# Side-chain replacements in a minibinder against a DinB-like protein

The site on this DinB-like domain-containing protein from Flammeovirga posed a problem of mixed chemistry. Aromatic and aliphatic side chains lay among histidines, charged groups and exposed backbone, so a binder had to cover nonpolar surface without leaving polar groups unpartnered.

Target sequence: MKKKDLPFMPEYFDRYIDLCEDKDIVDVLSETLVNINEDSVEKMRALGTKVYETGKWTISDIIQHIIDTERILSYRALRFAREDKSEINGFEENDYAVTAQGYQRDFDELVAEFQAVRMGTIALFKSFTDEMKQQEGVASGLKTNVLALGFTIAGHQLHHANVIRERYFPILEK

Starting binder sequence: RELTPEQREIQEAYERNRELRRQRRREDPDAPAAYSGSGDPDDDDNPDIIFSDEGREFLRRRRRR

A model of the two together, with the target as the first chain:
């Protein structure tokens, strides 16, 4: 199922979903399983803990946040696909980052964890029927659907990849 | 177990940002904690605050204009 097959666009999530190509969700998740090209990986590694403003997340904290978000959104997708109508709470990503301490983690370990989590997400979405992908639910008081959660996972990653390129990589030119 | 000096500075900055979010809440109970003092690189657009209950409510209030 593609973006054109969405039952509806969830409020606010258009900012992520619009970054995805209009392809089958499994193909999008597979293609955005970023084998971060060699040049991008080297730039991220060279950055270390450098940030463009004191108090902003390091690269490792951003990757940790991407991993956490994908796990949570995949959990939501699973529950809604099983027709579980219970509402699901939101999560405070900034408080998660304080506790997770991603800046203490090894960068290559984080990349490997991201890849493992995405492989799980791909397997999950492969298992869904079209009817399951159309299922709806409420998270953080916002109505959404399984297909939109899949595209949000990929689009959220693409968004942070753009932020890293635009705001972090220029630090290396100094 | 021991943070490097650089890691300790990062930790302290994140903890200050968390305290700023809490202070903003006390001063304006309608402001979401995630909006102020965020480590998220894109604070002005705050795209990631839509995952939090408080951040979503803040964005709803802004859109009612």
């Amino acid at each position: 199922m593609k973006k054109k097959d969405l039952p509806f666009m969830p409020e606010y999530f258009d900012r992520y979903i619009d970054l995805c190509e209009d392809k089958d969700i499994v193909d999008v998740l597979s293609e955005t399983l970023v084998n971060i090209n060699e040049d991008s990986v080297e730039k991220m590694r060279a950055l270390g803990t450098k940030v463009y403003e004191t108090g902003k997340w390091t690269i490792s904290d951003i990757i940790q946040h991407i991993i956490d978000t994908e796990r949570i959104l995949s959990y939501r997708a699973l529950r809604f696909a099983r027709e579980d109508k219970s509402e699901i709470n939101g999560f405070e990503e900034n408080d998660y980052a304080v506790t997770a301490q991603g800046y203490q983690r090894d960068f290559d370990e984080l990349v490997a964890e991201f890849q493992a989590v995405r492989m799980g997400t791909i397997a999950l979405f492969k298992s869904f029927t079209d009817e399951m992908k159309q299922q709806e639910g409420v998270a953080s008081g916002l109505k959404t659907n399984v297909l939109a959660l899949g595209f949000t996972i990929a689009g959220h990653q693409l968004h942070h990849a753009n932020v890293i390129r635009e705001r972090y990589f220029p630090i290396l030119e100094k | 177990r021991e943070l490097t000096p650089e890691q300790r500075e990062i930790q302290e900055a994140y903890e200050r940002n968390r305290e700023l979010r809490r202070q903003r809440r006390r001063e304006d109970p309608d402001a979401p904690a995630a909006y102020s003092g965020s480590g998220d690189p894109d604070d002005d657009d705050n795209p990631d605050i839509i995952f939090s209950d408080e951040g979503r409510e803040f964005l709803r209030r802004r859109r009612r204009r």

The 65-residue binder reached the target through a long first helix, an acidic loop and two later helices. At each step, a script made replacements in the working design, the best so far, and the variant was compared with it. All structures and binding outcomes were computed, and none was tested by experiment.

## 1. Glu6→Gln + Ile10→Trp + Ser52→Thr

This combination was predicted to bind far worse and was discarded. Glu6 had hydrogen-bonded to target Thr49, Ile10 had rested against target Thr49 and Tyr103, and Ser52 had paired backbones with target Phe91. The variant could not be placed reliably. The bulky tryptophan may have crowded the first helix, but its effect was not isolated.

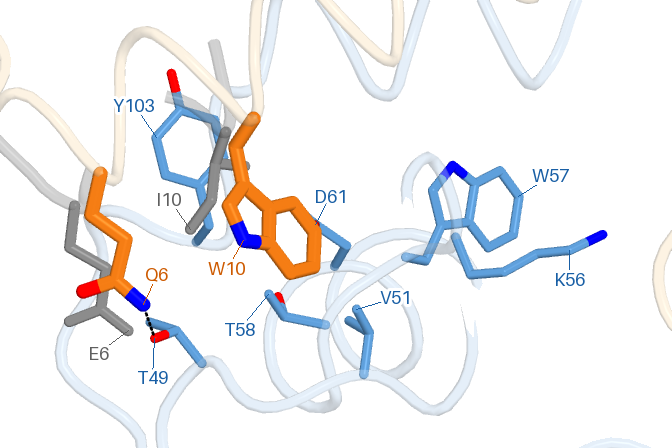
Ile10→Trp and Glu6→Gln near target Thr49 and Tyr103, with old side chains gray, new ones orange and target residues blue. Dashes in these pictures mark polar contacts in a single prediction; the description keeps to bonds found in a majority of the models.

## 2. Asn17→Tyr

The replacement was computed to be strongly unfavorable and was dropped. Asn17 had hydrogen-bonded to the backbone of target Gly55, and with tyrosine no dependable binding geometry emerged. A long aromatic side chain probably could not reproduce the short amide's bond.

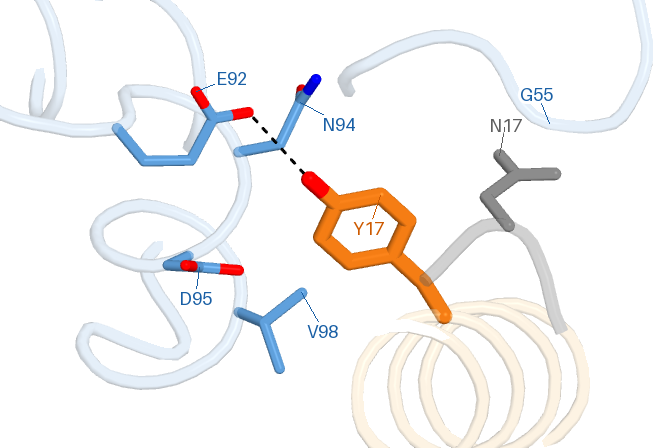
Asn17→Tyr with target Gly55, Asn94 and Asp95.

## 3. Ile50→Ala + Asp53→Gln + Leu59→Lys

Predicted binding was essentially unchanged, and the starting design was retained. Ala50 met target Tyr12 and Phe13 and bonded through its backbone to target Ser140, which isoleucine had only grazed. Gln53 lay against target Asn89 but gave up the aspartate's hydrogen bonds to target Gly90 and Ser140. Neither residue at binder position 59 made lasting contact. Gains and losses may have cancelled.

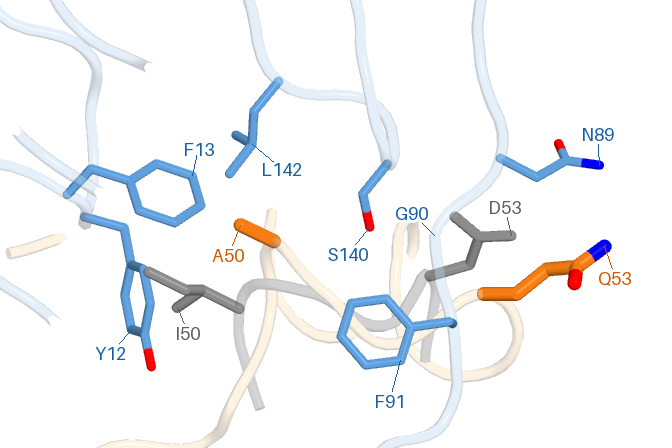
Asp53→Gln and Ile50→Ala among target Tyr12, Phe13, Asn89 and Ser140.

## 4. Gln7→Asn + Asp45→Asn

This pair was computed to be neutral and was not kept. The shorter Asn7 still reached target Tyr103 but no longer Gln104. Binder residue 45, previously without a steady partner, gained a backbone hydrogen bond to target His159, while binder Gly39 lost its bond to target Trp57.

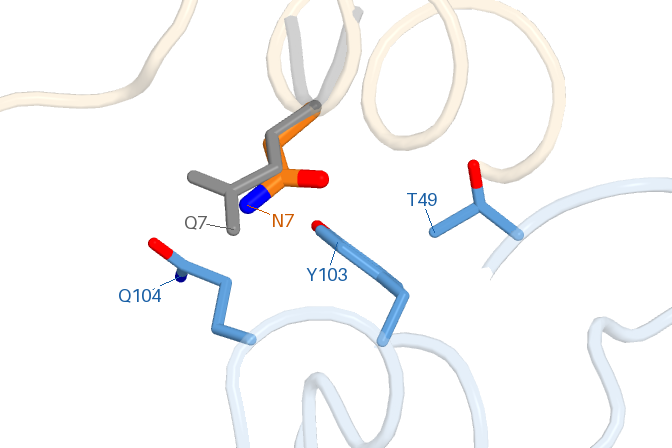
Gln7→Asn beside target Thr49, Tyr103 and Gln104.

## 5. Tyr14→Glu

The glutamate variant was predicted to bind much worse and was rejected. Tyr14 had lain against target Trp57 and Tyr103 while hydrogen-bonding to target Asp61 and the backbone of Lys56 and Thr58. The variant had no trustworthy placement. Glutamate presumably failed to replace the ring's packing and brought negative charge toward target Asp61.

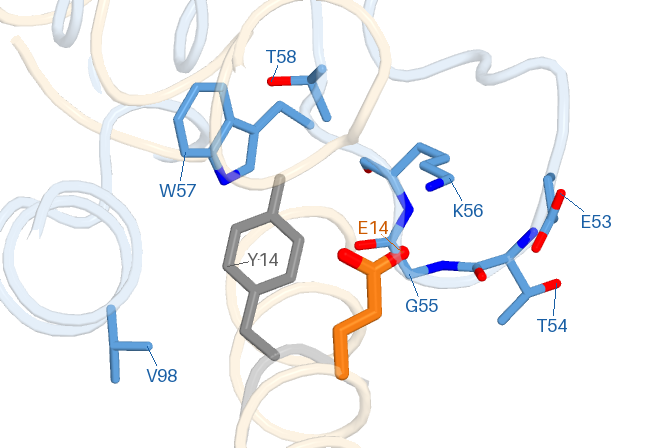
Tyr14→Glu, laid onto the earlier design's pose, near target Lys56, Trp57 and Thr58.

## 6. Ser38→Gly + Arg56→Val

Together these were predicted to bind far better, and the variant became the working design. Ser38 had hydrogen-bonded to target Asn94, whereas Gly38 paired backbones with target Trp57, taking over from binder Gly39. Val56 kept the arginine's contact with target Leu142 but lost those with Ser140 and Gly141. Binder Asp40 also gained a salt bridge to target Lys56.

Glycine may have let the loop bend closer, and valine may have suited the nonpolar leucine, but their contributions were not separated.

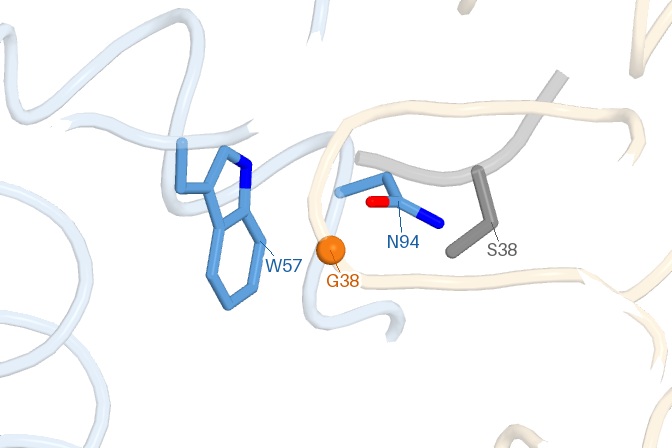
Ser38→Gly near target Trp57 and Asn94, with the old binder laid onto the new pose.

## 7. Arg25→Ile + Leu59→Arg + Arg60→Met

The set was computed to be highly unfavorable and was abandoned. Arg25 had formed a salt bridge with target Glu92, Leu59 had touched target Tyr12, and Arg60 had hydrogen-bonded to the backbone of target Gly141. None of the new residues found a stable partner, and the binder shifted. Isoleucine and methionine lack the charge and side-chain donors that the arginines had supplied.

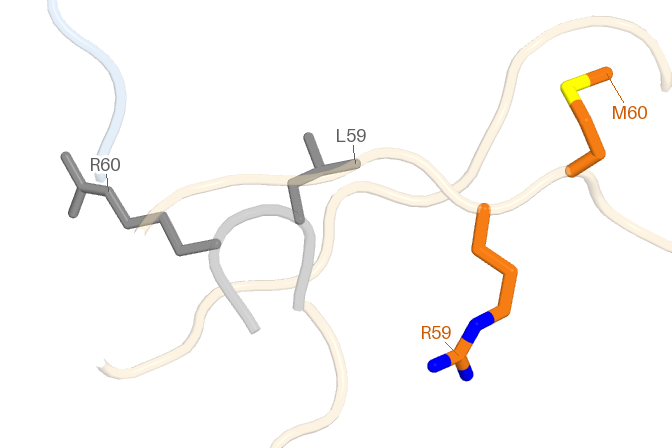
Arg60→Met and Leu59→Arg, with the old binder laid onto the new pose and no target residue close enough to draw.

## 8. Tyr14→Ile + Arg63→Ala

This variant was predicted to bind worse and was set aside. Ile14 still contacted target Trp57 and Tyr103 but, lacking a hydroxyl, lost the bonds to target Thr58 and Asp61. Ala63 lost the salt bridge to target Glu11. Either loss could have accounted for the decline.

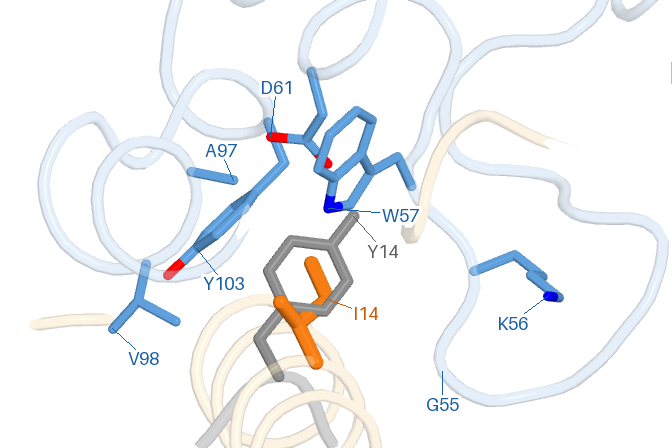
Tyr14→Ile among target Trp57, Asp61 and Tyr103.

## 9. Asn17→Ala

Alanine was computed to be unfavorable, so asparagine stayed. The hydrogen bond to target Gly55 disappeared, as did the salt bridge from binder Asp40 to target Lys56. Both a larger and a smaller residue had now fared worse, suggesting that the amide's reach and polarity mattered.

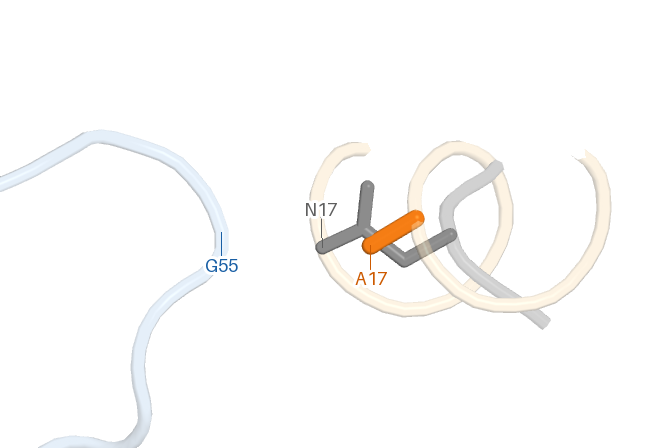
Asn17→Ala beside target Gly55.

## 10. Gly37→Ala + Asp43→Pro + Glu54→Ala

These replacements were computed to be favorable and entered the working design. Ala37 settled against target Glu93, which glycine had only brushed. Pro43 gave up a salt bridge to target Lys56, and Ala54 removed a negative charge near target Glu92. Binder Asp40 traded its salt bridge for a backbone bond to target Lys56 and a hydrogen bond to target His159.

Reduced repulsion and a stiffer loop were plausible causes, although no replacement was tried alone.

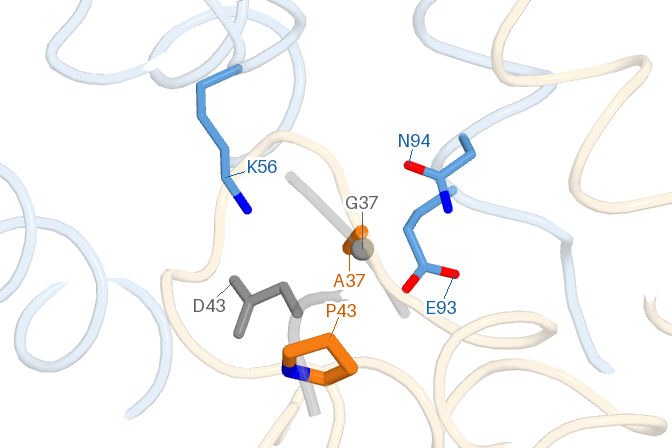
Gly37→Ala and Asp43→Pro near target Lys56, Glu93 and Asn94.

## 11. Arg22→Ala + Ser36→Gly

The pair was predicted to bind far worse and was not adopted. Arg22 had made only marginal contact with target Asp95, and Ser36 had bonded through its backbone to target Asn94. Both contacts vanished, along with the bonds from binder Gly38 to target Trp57 and Asn94. Glycine retains the backbone groups, so the losses may have reflected a changed loop shape.

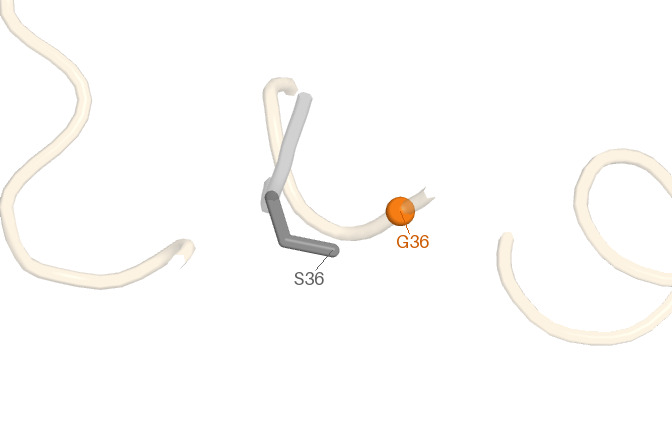
Ser36→Gly, with the old binder laid onto the new pose and no target residue within drawing range.

## 12. Asp40→Ala + Glu57→Gln + Arg63→Ala

Computed to be strongly unfavorable, this combination was also discarded. Ala40 lost the bonds to target Lys56 and His159, and Ala63 lost the salt bridge to target Glu11. Binder position 57 had no steady contact before or after. The binder moved, and the backbone bonds from its loop to target Trp57 and Asn94 broke.

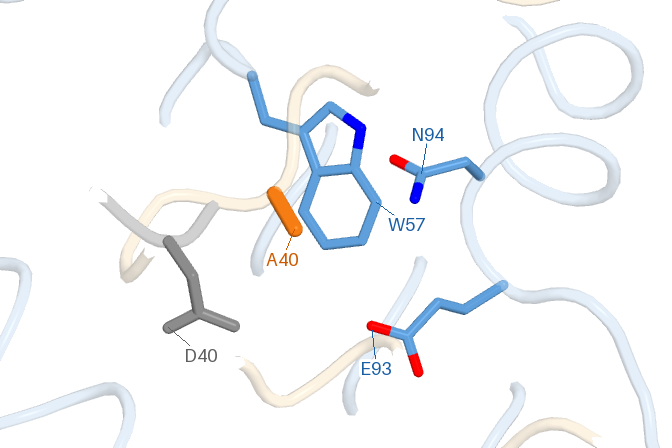
Asp40→Ala near target Trp57, Glu93 and Asn94, with the old binder laid onto the new pose.

## 13. Tyr14→Ser + Ser52→His + Leu59→Pro

The variant was predicted to bind much worse and was dropped. No reliable complex emerged to compare with the earlier contacts of Tyr14 around target Trp57, Ser52 with target Glu92, and Leu59 with target Tyr12. Serine keeps a hydroxyl but lacks tyrosine's reach, and proline tends to break helices, so several causes were possible.

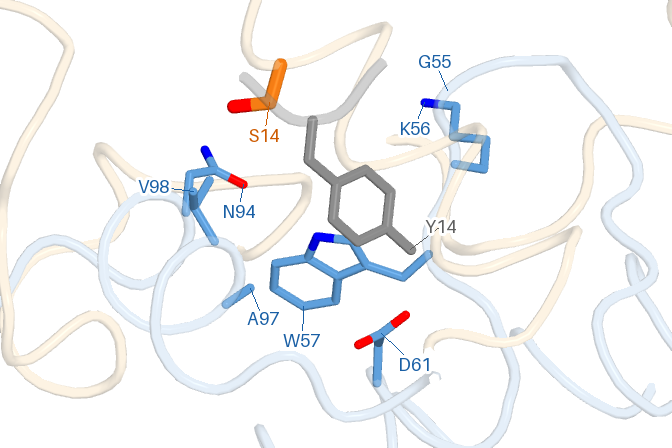
Tyr14→Ser, laid onto the earlier design's pose, near target Trp57 and Asp61.

## 14. Tyr14→Met + Arg60→Tyr

This pair was computed to be highly unfavorable, and the working design stood. The variant's placement was too uncertain to assign contacts. Methionine could not supply the hydroxyl that Tyr14 had offered to target Thr58 and Asp61, but the loss of Arg60, which had bonded to target Gly141, may also have contributed.

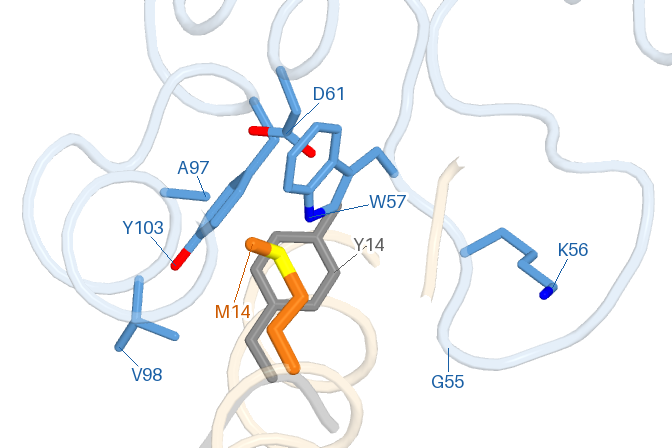
Tyr14→Met among target Trp57, Asp61 and Tyr103.

## 15. Asp40→Ala

Alone, this replacement was predicted to bind worse and was rejected. Alanine retained only a faint contact with target Lys56 and lost the bond to target His159, while binder Pro41 left target Val163. The aspartate therefore appeared to help position the loop. The decline was smaller than in step 12, suggesting that the accompanying replacements there had added to it.

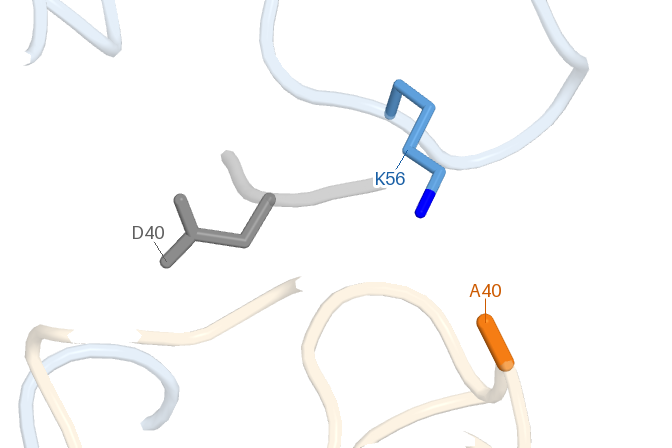
Asp40→Ala beside target Lys56, with the old binder laid onto the new pose.

## 16. Ala31→Asn

The asparagine variant was predicted to bind better and became the working design. Neither residue at this loop position held any lasting contact with the target, so direct contacts did not explain the gain. Elsewhere, binder Arg21 gained a hydrogen bond to target Asn94 and binder Arg22 a salt bridge to target Asp95, possibly through a change in loop shape.

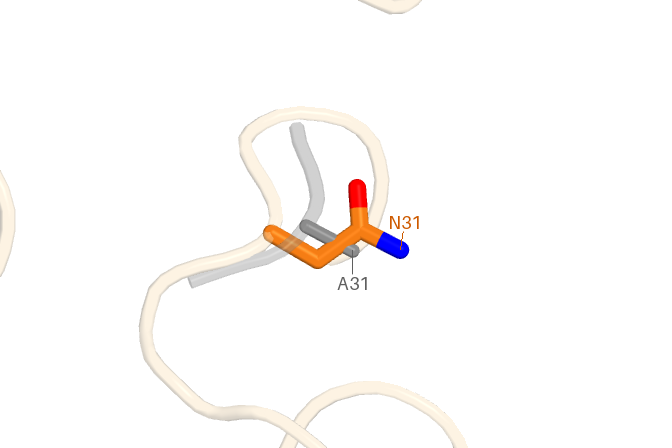
Ala31→Asn, with no target residue near enough to be drawn.

## The final design and the needs of the site

The best design carried Ala31→Asn + Gly37→Ala + Ser38→Gly + Asp43→Pro + Glu54→Ala + Arg56→Val. It was predicted to bind far better than the start, with a confidently modelled interface.

Final binder sequence: RELTPEQREIQEAYERNRELRRQRRREDPDNPAAYSAGGDPDPDDNPDIIFSDAGVEFLRRRRRR

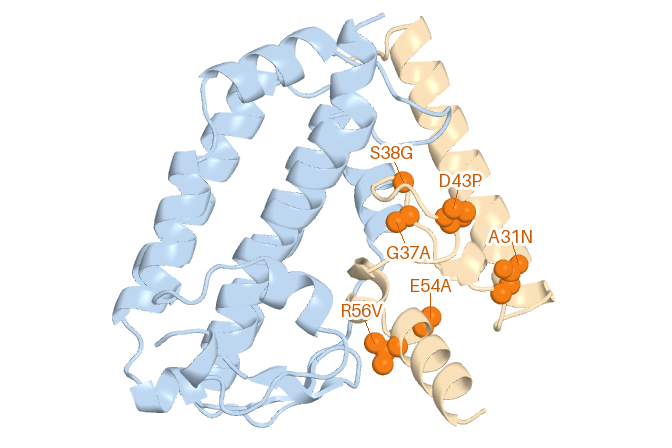
The final complex, with the target pale blue, the binder pale orange and side chains that differ from the start as orange spheres.

On the binder's first helix, the predictions favored Tyr14, with its ring against target Trp57 and Tyr103 and its hydroxyl toward target Thr58 and Asp61. They also favored a short amide at position 17. In the loop, they favored Asn31 and Asp40 individually, and Ala37, Gly38 and Pro43 within combinations. Ala54 and Val56 on the third helix likewise arrived in combinations.

The binder's second helix made extensive modelled contacts. Phe51 lay among target Tyr16, Leu73, Phe91 and His156, Ile50 covered target Tyr12 and Phe13, and Asp48 hydrogen-bonded to target His65, His156 and His160. Phe51 and Asp48 were never varied, so the need for an aromatic and an acidic residue there remained an inference. Binder Arg22, Arg25 and Arg63 paired with target Asp95, Glu92 and Glu11, respectively.

Overall, the predictions favored keeping these charge pairs and the loop's backbone bonds to target Trp57 and Asn94. They disfavored every variant that replaced binder Tyr14, Asn17 or Asp40, as well as the combinations that introduced Trp10 or Gly36 or removed Arg60.